Fitting a nanobody to an Ltp-like domain

How does a binder grip a surface where oily and aromatic side chains lie among many glutamates? It has to cover the greasy patches while leaving the charges water or a partner. That is the problem posed by this mostly helical site on the Ltp-like helix-turn-helix region of a putative surface-exposed lipoprotein from Mycobacteriaceae. Every structure and change in binding described here is computed rather than measured.

Target sequence: MSPASQQNAVRKAQEYLAISAFSRSGLIGQLEYEGFSTADATFAVDSITVDWNEQAVEKAQEYLSISAFSPQGLVEQLEYEGFTPSQAAYGVSIAYQ

Starting nanobody: QVQLQESGGGLVQAGGSLRLSCAASGTIISLNPAGWYRQAPGKERELVASIKISGRTNYADSVKGRFTISRDNAKNTVYLQMNSLKPEDTAVYYCAVLTMDPETGYYLYLYWGQGTQVTVSS

Structure prediction before any mutation:
Amino acid sequence: MSPASQQNAVRKAQEYLAISAFSRSGLIGQLEYEGFSTADATFAVDSITVDWNEQAVEKAQEYLSISAFSPQGLVEQLEYEGFTPSQAAYGVSIAYQ
Amino acid sequence: QVQLQESGGGLVQAGGSLRLSCAASGTIISLNPAGWYRQAPGKERELVASIKISGRTNYADSVKGRFTISRDNAKNTVYLQMNSLKPEDTAVYYCAVLTMDPETGYYLYLYWGQGTQVTVSS
Repeated sequence: MSPASQQNAVRKAQEYLAISAFSRSGLIGQLEYEGFSTADATFAVDSITVDWNEQAVEKAQEYLSISAFSPQGLVEQLEYEGFTPSQAAYGVSIAYQ
Repeated sequence: QVQLQESGGGLVQAGGSLRLSCAASGTIISLNPAGWYRQAPGKERELVASIKISGRTNYADSVKGRFTISRDNAKNTVYLQMNSLKPEDTAVYYCAVLTMDPETGYYLYLYWGQGTQVTVSS
């Protein structure tokens, strides 16, 4: 893997995070969709300091701004997005009124 | 097919104002995060402002207090009001929208406009 490919993966990950929230596995998958290897995508995401619990909060808030969810329904949606069960539960506990 | 068309760029004196517009088709602005990025010659593209689905906004420190992002959902358009412009704001400005790729229905893709040039003379 080349330094240029790793640097570009980091920049692309930062572009995604600047505009929206992602789970760790979702962001890795997003970089793979862009054409980065799994190794470069994983390296890039793990090299950026990210609070994945806060990402879950932000994603939960996005969902609540466009639709009504039960607390359990929102937890399930966050898990579908790739958040761990604990991250999803945390995100909903903060975002849900 | 998602398409973004920027307009409103141009040449302006320092201290002046410009309003950039980004008309979207193939996606609904109110249901997707949007933002403005800029790239000066020889520099990396950087976020200038973003607006979340909720309406919450974020700004780069260098533009905070001078620039305002907004949207008009009826016109499916995102705006960037740029006040107190400085020569350092000279760049190509790009509109971006993060939305679902219609072919996969699974992954998000960051769609970009063509860019509009903003030049601030001293």

Residues are numbered sequentially along each chain, with no antibody numbering scheme. Each variant is made from, and compared with, the best design so far.

Do A34S and L110E together make the binder stickier? Yes, it is predicted to be stickier, and both are kept. Ala34 in CDR1 grazed the target's Ile19 and Leu110 in CDR3 packed against it; neither replacement makes a steady contact. The binder shifts, losing framework contacts with the target's Arg11 and Glu15, while its Lys52 reaches Leu17 and Ala18. The new pose may explain the gain, but neither mutation can be credited alone.

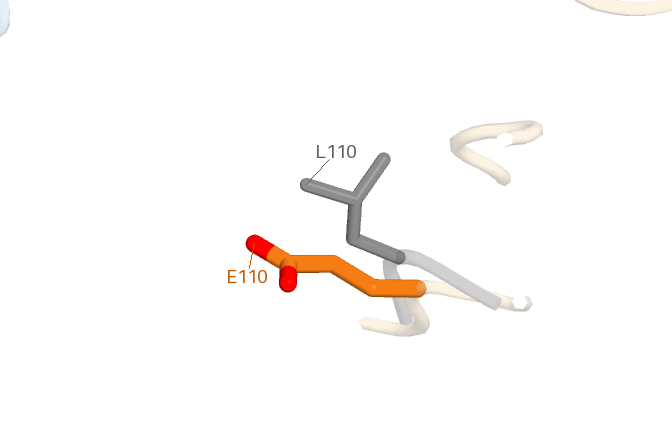
L110E, with the old binder laid onto the new pose, the old side chain gray and the new one orange; target residues, blue in close-ups, are too distant to be drawn. Dashes in these pictures mark polar contacts in a single prediction; only those that persist from model to model count as bonds in the text.

Does S54Y weaken or strengthen binding? It weakens predicted binding and is dropped. Ser54 in CDR2 rests against the target's Glu62, whereas the tyrosine variant finds no reliable pose. The ring may be too bulky here.

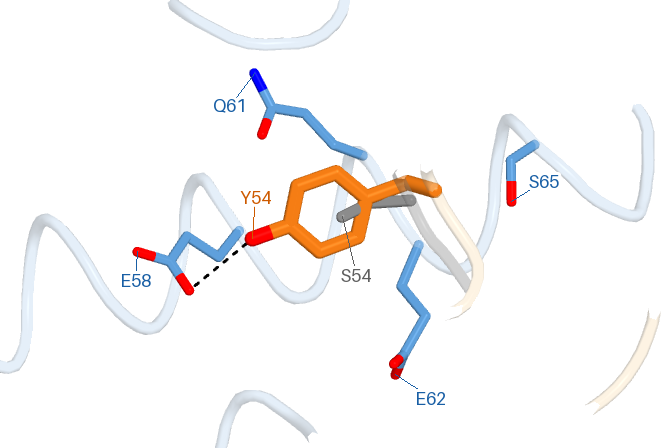
S54Y beside the target's Glu58, Gln61, Glu62 and Ser65.

True or false: the I53V variant binds less tightly than the best design so far? False; it is predicted to bind more tightly, and Val53 stays. Ile53 in CDR2 packed against the target's Glu62. Valine keeps that contact, adds Ile66 and forms a backbone hydrogen bond to Ser65. Being one carbon smaller may let the loop settle closer to this helix.

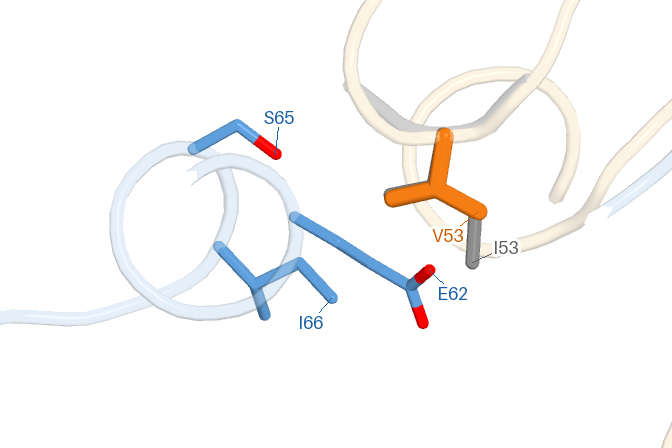
I53V with the target's Glu62, Ser65 and Ile66.

Is the R56K variant worse at binding? Yes, it is predicted to be worse, so Arg56 remains. This CDR2 arginine forms salt bridges with the target's Glu54 and Glu58 and a hydrogen bond to Gln61. Lysine bridges only to Glu54 and merely leans on Glu58, and the binder's Val53 loses its bond to Ser65. Charge alone seems insufficient: arginine's broad guanidinium group can serve several partners at once.

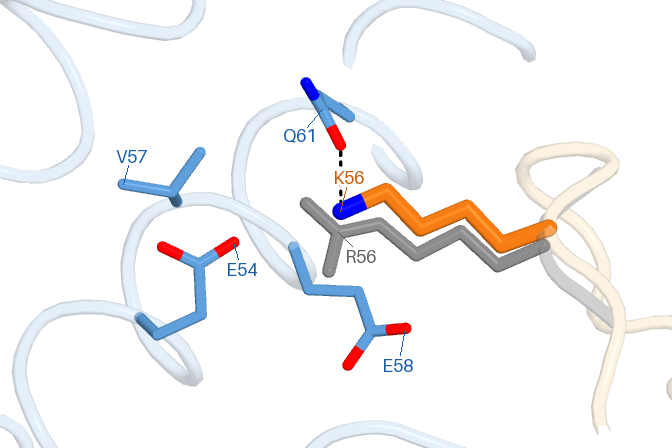
R56K among the target's Glu54, Val57, Glu58 and Gln61.

How would L31Y with Y107I change engagement with the target? The pair weakens predicted engagement and is discarded. In CDR1, Leu31 packs against the target's Ile66, which tyrosine only brushes. In CDR3, Ile107 keeps the contacts with Phe22 and Gln30 and adds Tyr16, but loses tyrosine's packing and hydrogen bond with Ser20. The binder's Lys52 also loses its salt bridge to Glu58. Either mutation could be responsible.

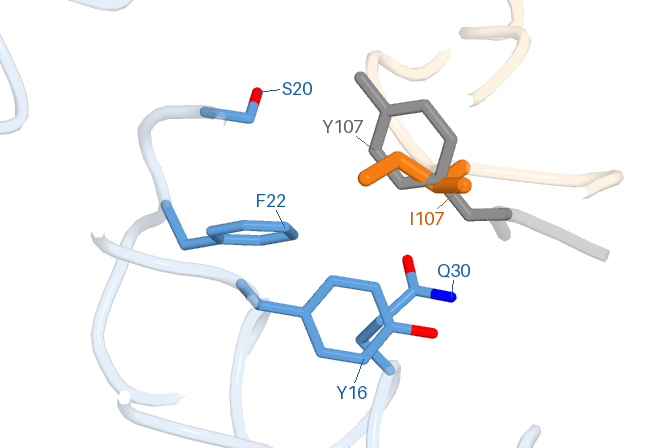
Y107I with the target's Tyr16, Ser20, Phe22 and Gln30.

Do L31P and V53I make the binder stickier? No, it is predicted to be far less sticky, and neither is kept. Leu31 and Val53 both pack on the target's Ile66, and with both replaced no dependable pose emerges. Isoleucine has already fared worse than valine at 53, and proline may distort CDR1, but their shares are unknown.

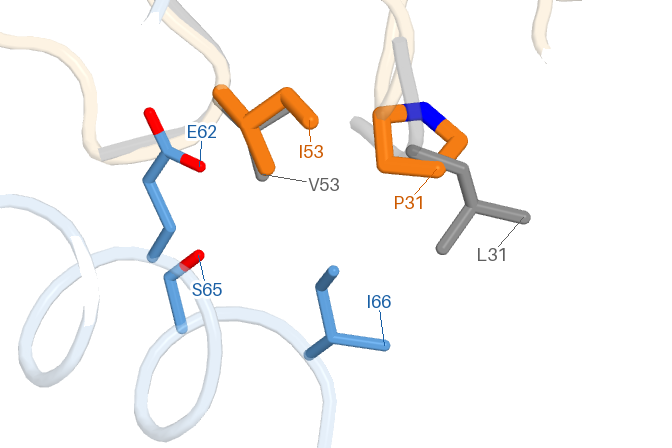
V53I and L31P near the target's Glu62, Ser65 and Ile66.

Does S54T weaken or strengthen binding? It strengthens predicted binding and is carried forward. Threonine packs on the target's Gln61 and Glu62, just as serine did. The binder's Leu47 gains a contact with Glu15, although Val53 and Arg56 lose some of theirs. The contacts offer no clear explanation; perhaps an extra methyl group fills space without a ring's bulk.

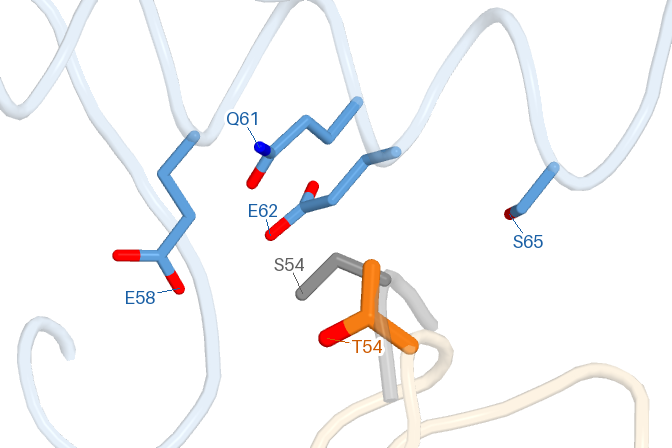
S54T beside the target's Glu58, Gln61, Glu62 and Ser65.

True or false: the variant with T54E and Y109A binds less tightly? True; predicted binding is much weaker, and both are dropped. Replacing Thr54 with glutamate loses the target's Gln61 and puts a negative charge near its Glu58 and Glu62. In CDR3, alanine gives up Tyr109's packing on the target's Tyr16. Repulsion is a plausible cause, though the lost ring may matter too.

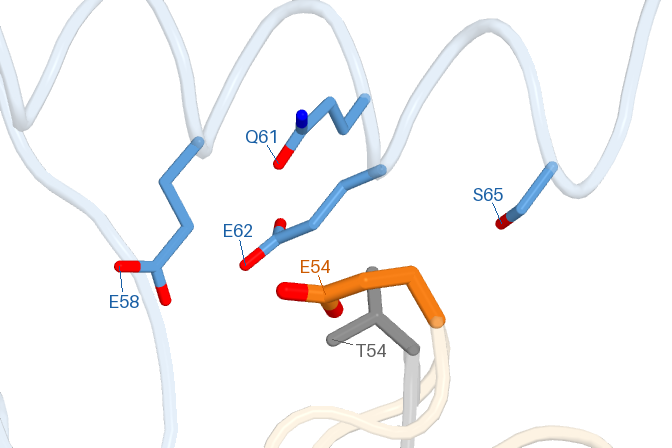
T54E with the target's Glu58, Gln61, Glu62 and Ser65.

Is the P33Y variant worse at binding? Yes, it is predicted to be far worse, so Pro33 stays. This CDR1 proline sits against the target's Ile19, and tyrosine leaves the binder without a convincing pose. The spot probably needs a compact residue, or proline's hold on the backbone.

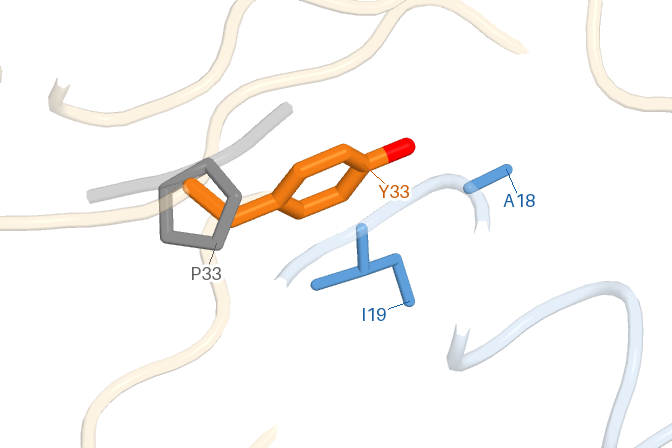
P33Y next to the target's Ala18 and Ile19.

How would Y107V change engagement? It greatly weakens predicted engagement and is set aside. Valine retains the backbone hydrogen bond to the target's Gln30 and packs on Gln30 and Tyr16, but loses Tyr107's contacts with Ser20 and Phe22. It seems too short to fill this space, and new contacts elsewhere do not compensate.

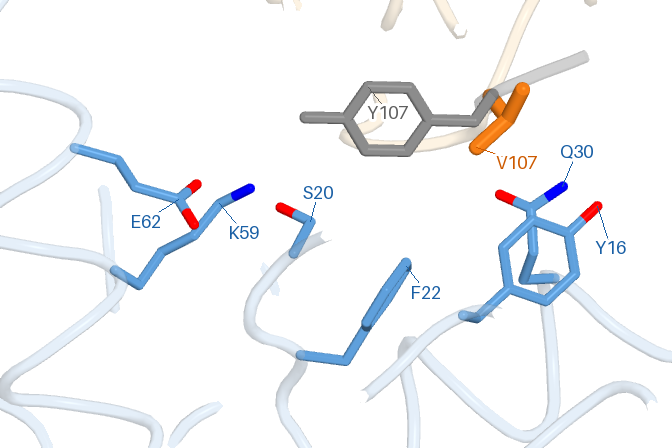
Y107V among the target's Tyr16, Ser20, Phe22, Gln30, Lys59 and Glu62.

Does Y106I make the binder stickier? Yes, it is predicted to be stickier, and Ile106 is adopted. Tyr106 in CDR3 lay against the target's Gly29, Gln30 and Tyr33; isoleucine keeps the latter two. The binder's Glu103 gains a backbone hydrogen bond to Tyr80, so the benefit may come from the loop resettling.

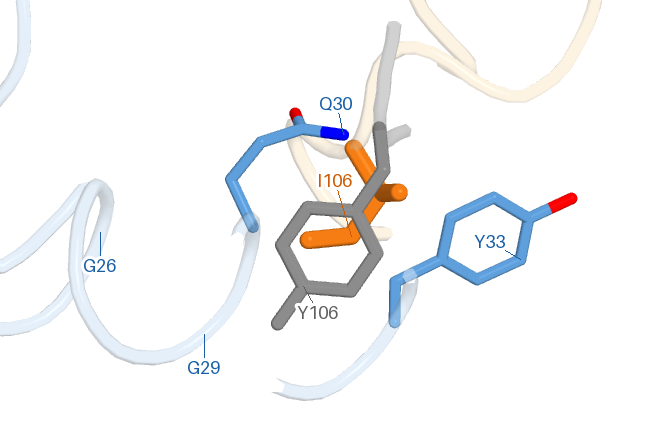
Y106I with the target's Gly26, Gly29, Gln30 and Tyr33.

Does Y107L weaken or strengthen binding? Neither; predicted binding is roughly steady, and Tyr107 is retained. Leucine loses the target's Ser20 and the packing on Gln30, but keeps the backbone bond to Gln30 and packs on Tyr16 and Phe22. Unlike valine, it still reaches Phe22, which suggests that hydrophobic reach matters more than tyrosine's hydroxyl.

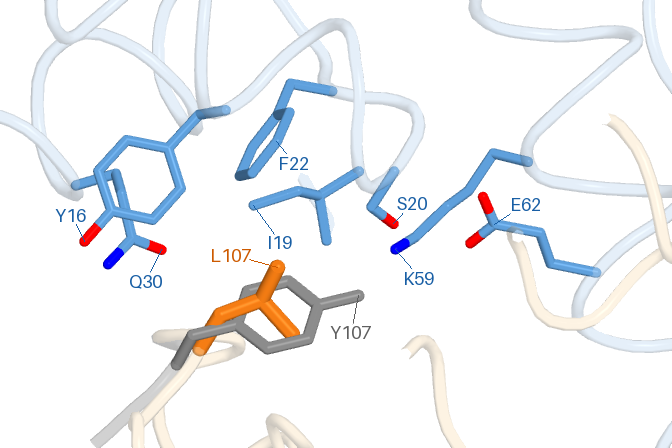
Y107L among the target's Tyr16, Ile19, Ser20, Phe22, Gln30, Lys59 and Glu62.

True or false: the S50E variant binds less tightly? True; it is predicted to bind far less tightly and is abandoned. Ser50 in CDR2 hydrogen bonds to the backbone of the target's Ala18, whereas glutamate yields no trustworthy pose. A longer, charged side chain probably cannot be buried so close to that backbone.

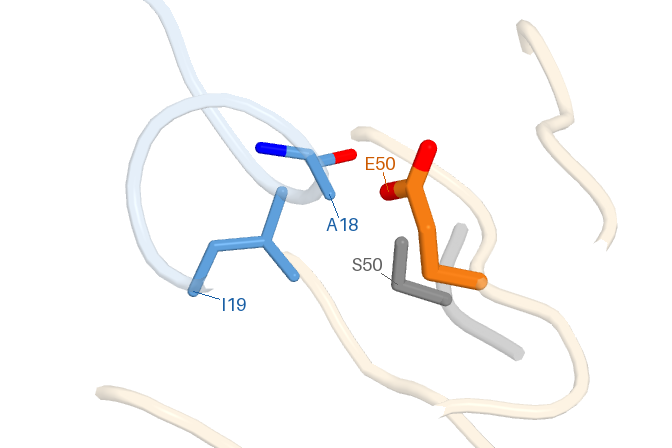
S50E next to the target's Ala18 and Ile19.

Is the variant with I106R and L108G worse at binding? Yes, it is predicted to be worse, and neither mutation survives. Arginine keeps Ile106's contacts with the target's Gln30 and Tyr33 and adds Gly29, but glycine hardly reaches the Tyr33 ring that Leu108 covered. The binder's Glu103 also loses its bond to Tyr80. Lost packing or a floppier CDR3 could be the cause, though arginine's part cannot be separated.

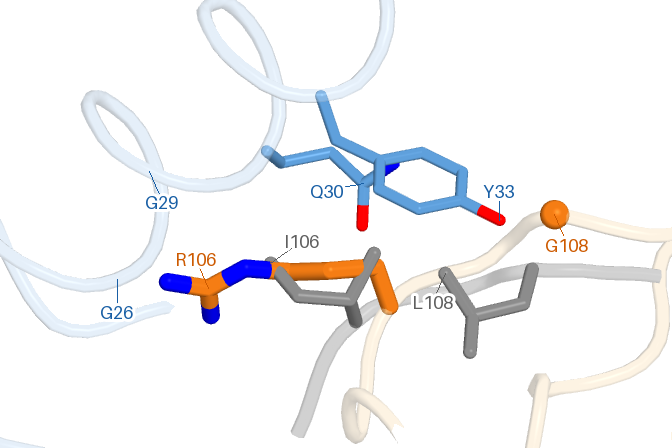
I106R and L108G with the target's Gly26, Gly29, Gln30 and Tyr33.

How would L31I with Y109R change engagement? The pair strengthens predicted engagement, and both are kept. Leu31 by now only skims the target's Ile66, and isoleucine restores hydrophobic packing there. Tyr109 had no steady contact left, and arginine just grazes Tyr33. The pose shifts: the binder's Glu44 and Arg45 meet Arg11 and its Ser50 meets Ile19, while Ile106 leaves Gln30 and Tyr33. The gain cannot be assigned to one mutation.

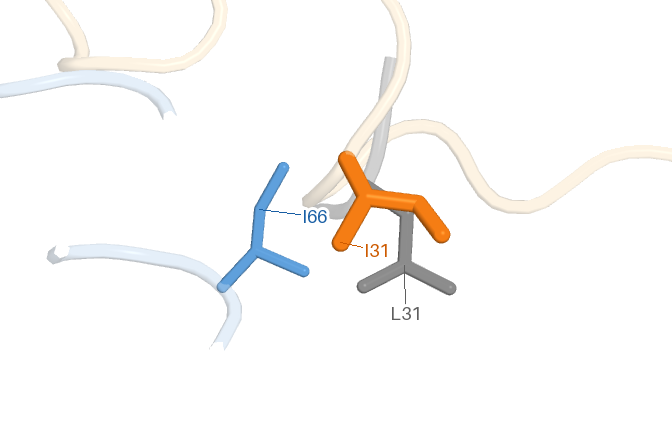
L31I beside the target's Ile66.

Does I106Y make the binder stickier? No, it is predicted to be about equally sticky, so Ile106 stays. In the shifted pose, isoleucine scarcely meets the target's Tyr80. Tyrosine packs on it and hydrogen bonds to the backbone of Tyr80 and Glu81. These new contacts bring no clear gain, perhaps because they replace bonds to water.

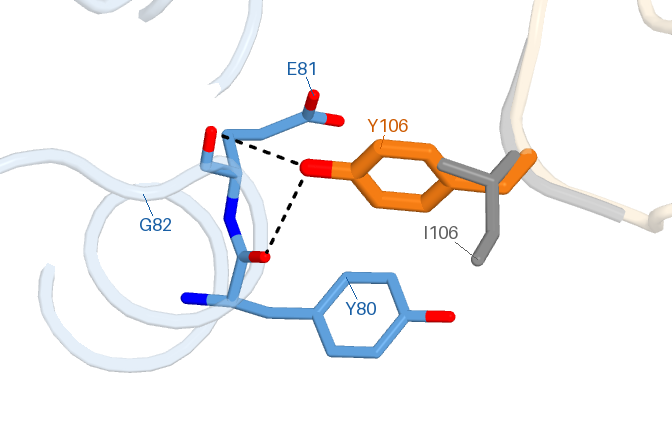
I106Y with the target's Tyr80, Glu81 and Gly82.

Do K52M, T99Q and I106Y together weaken or strengthen binding? They strengthen predicted binding, and all are kept. In CDR2, methionine gives up Lys52's salt bridge to the target's Glu58 but still packs on Glu58 and Ile19 and adds Ser20, while the binder's Thr54 now hydrogen bonds to Glu58. Position 99 in CDR3 makes no steady contact before or after. Tyr106 again reaches Tyr80 and Glu81, but made little difference alone. An uncharged chain beside Ile19 is a plausible source of the gain, though it is never tested separately.

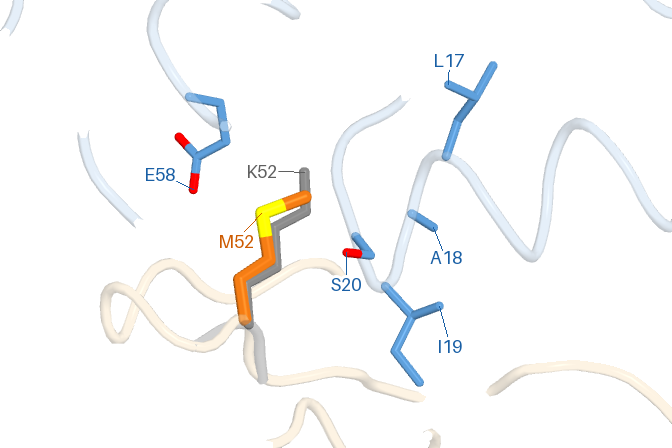
K52M among the target's Leu17, Ala18, Ile19, Ser20 and Glu58.

This last variant is the best overall, with a confidently modelled interface and far better predicted binding than the start. It carries L31I, A34S, K52M, I53V, S54T, T99Q, Y109R and L110E, with position 106 back to tyrosine.

Final nanobody: QVQLQESGGGLVQAGGSLRLSCAASGTIISINPSGWYRQAPGKERELVASIMVTGRTNYADSVKGRFTISRDNAKNTVYLQMNSLKPEDTAVYYCAVLQMDPETGYYLREYWGQGTQVTVSS

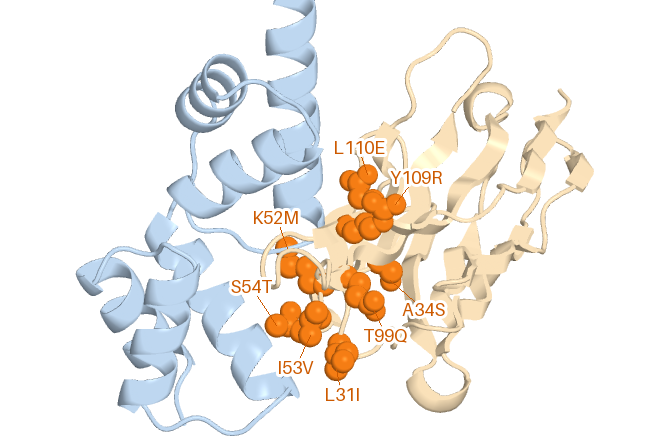
The final complex, with the target pale blue, the binder pale orange and side chains that differ from the start as orange spheres.

What does this target want from a binder? Around its Ala18 and Ile19, the predictions favor compact Pro33 and Ser50, with Met52 and Leu98 supplying hydrophobic cover. Its Ile66 is met by the binder's aliphatic Ile31 and Val53. Along the acidic stretch from Glu58 to Glu62, they favor small, neutral Thr54 and arginine over lysine at 56.

In CDR3, which covers the target's Phe22, Gln30 and Tyr33, the predictions favor keeping Leu108 and a large hydrophobic residue at 107, tyrosine or leucine, while the preference at 106 depends on the pose. In the final model, the binder's Glu44 and Glu110 also pair with the target's Arg11 and Lys12. The predictions argue against tyrosine at 33 or 54, glutamate at 50 and valine at 107, and, on evidence from paired mutations only, against proline at 31, glutamate at 54 and glycine at 108.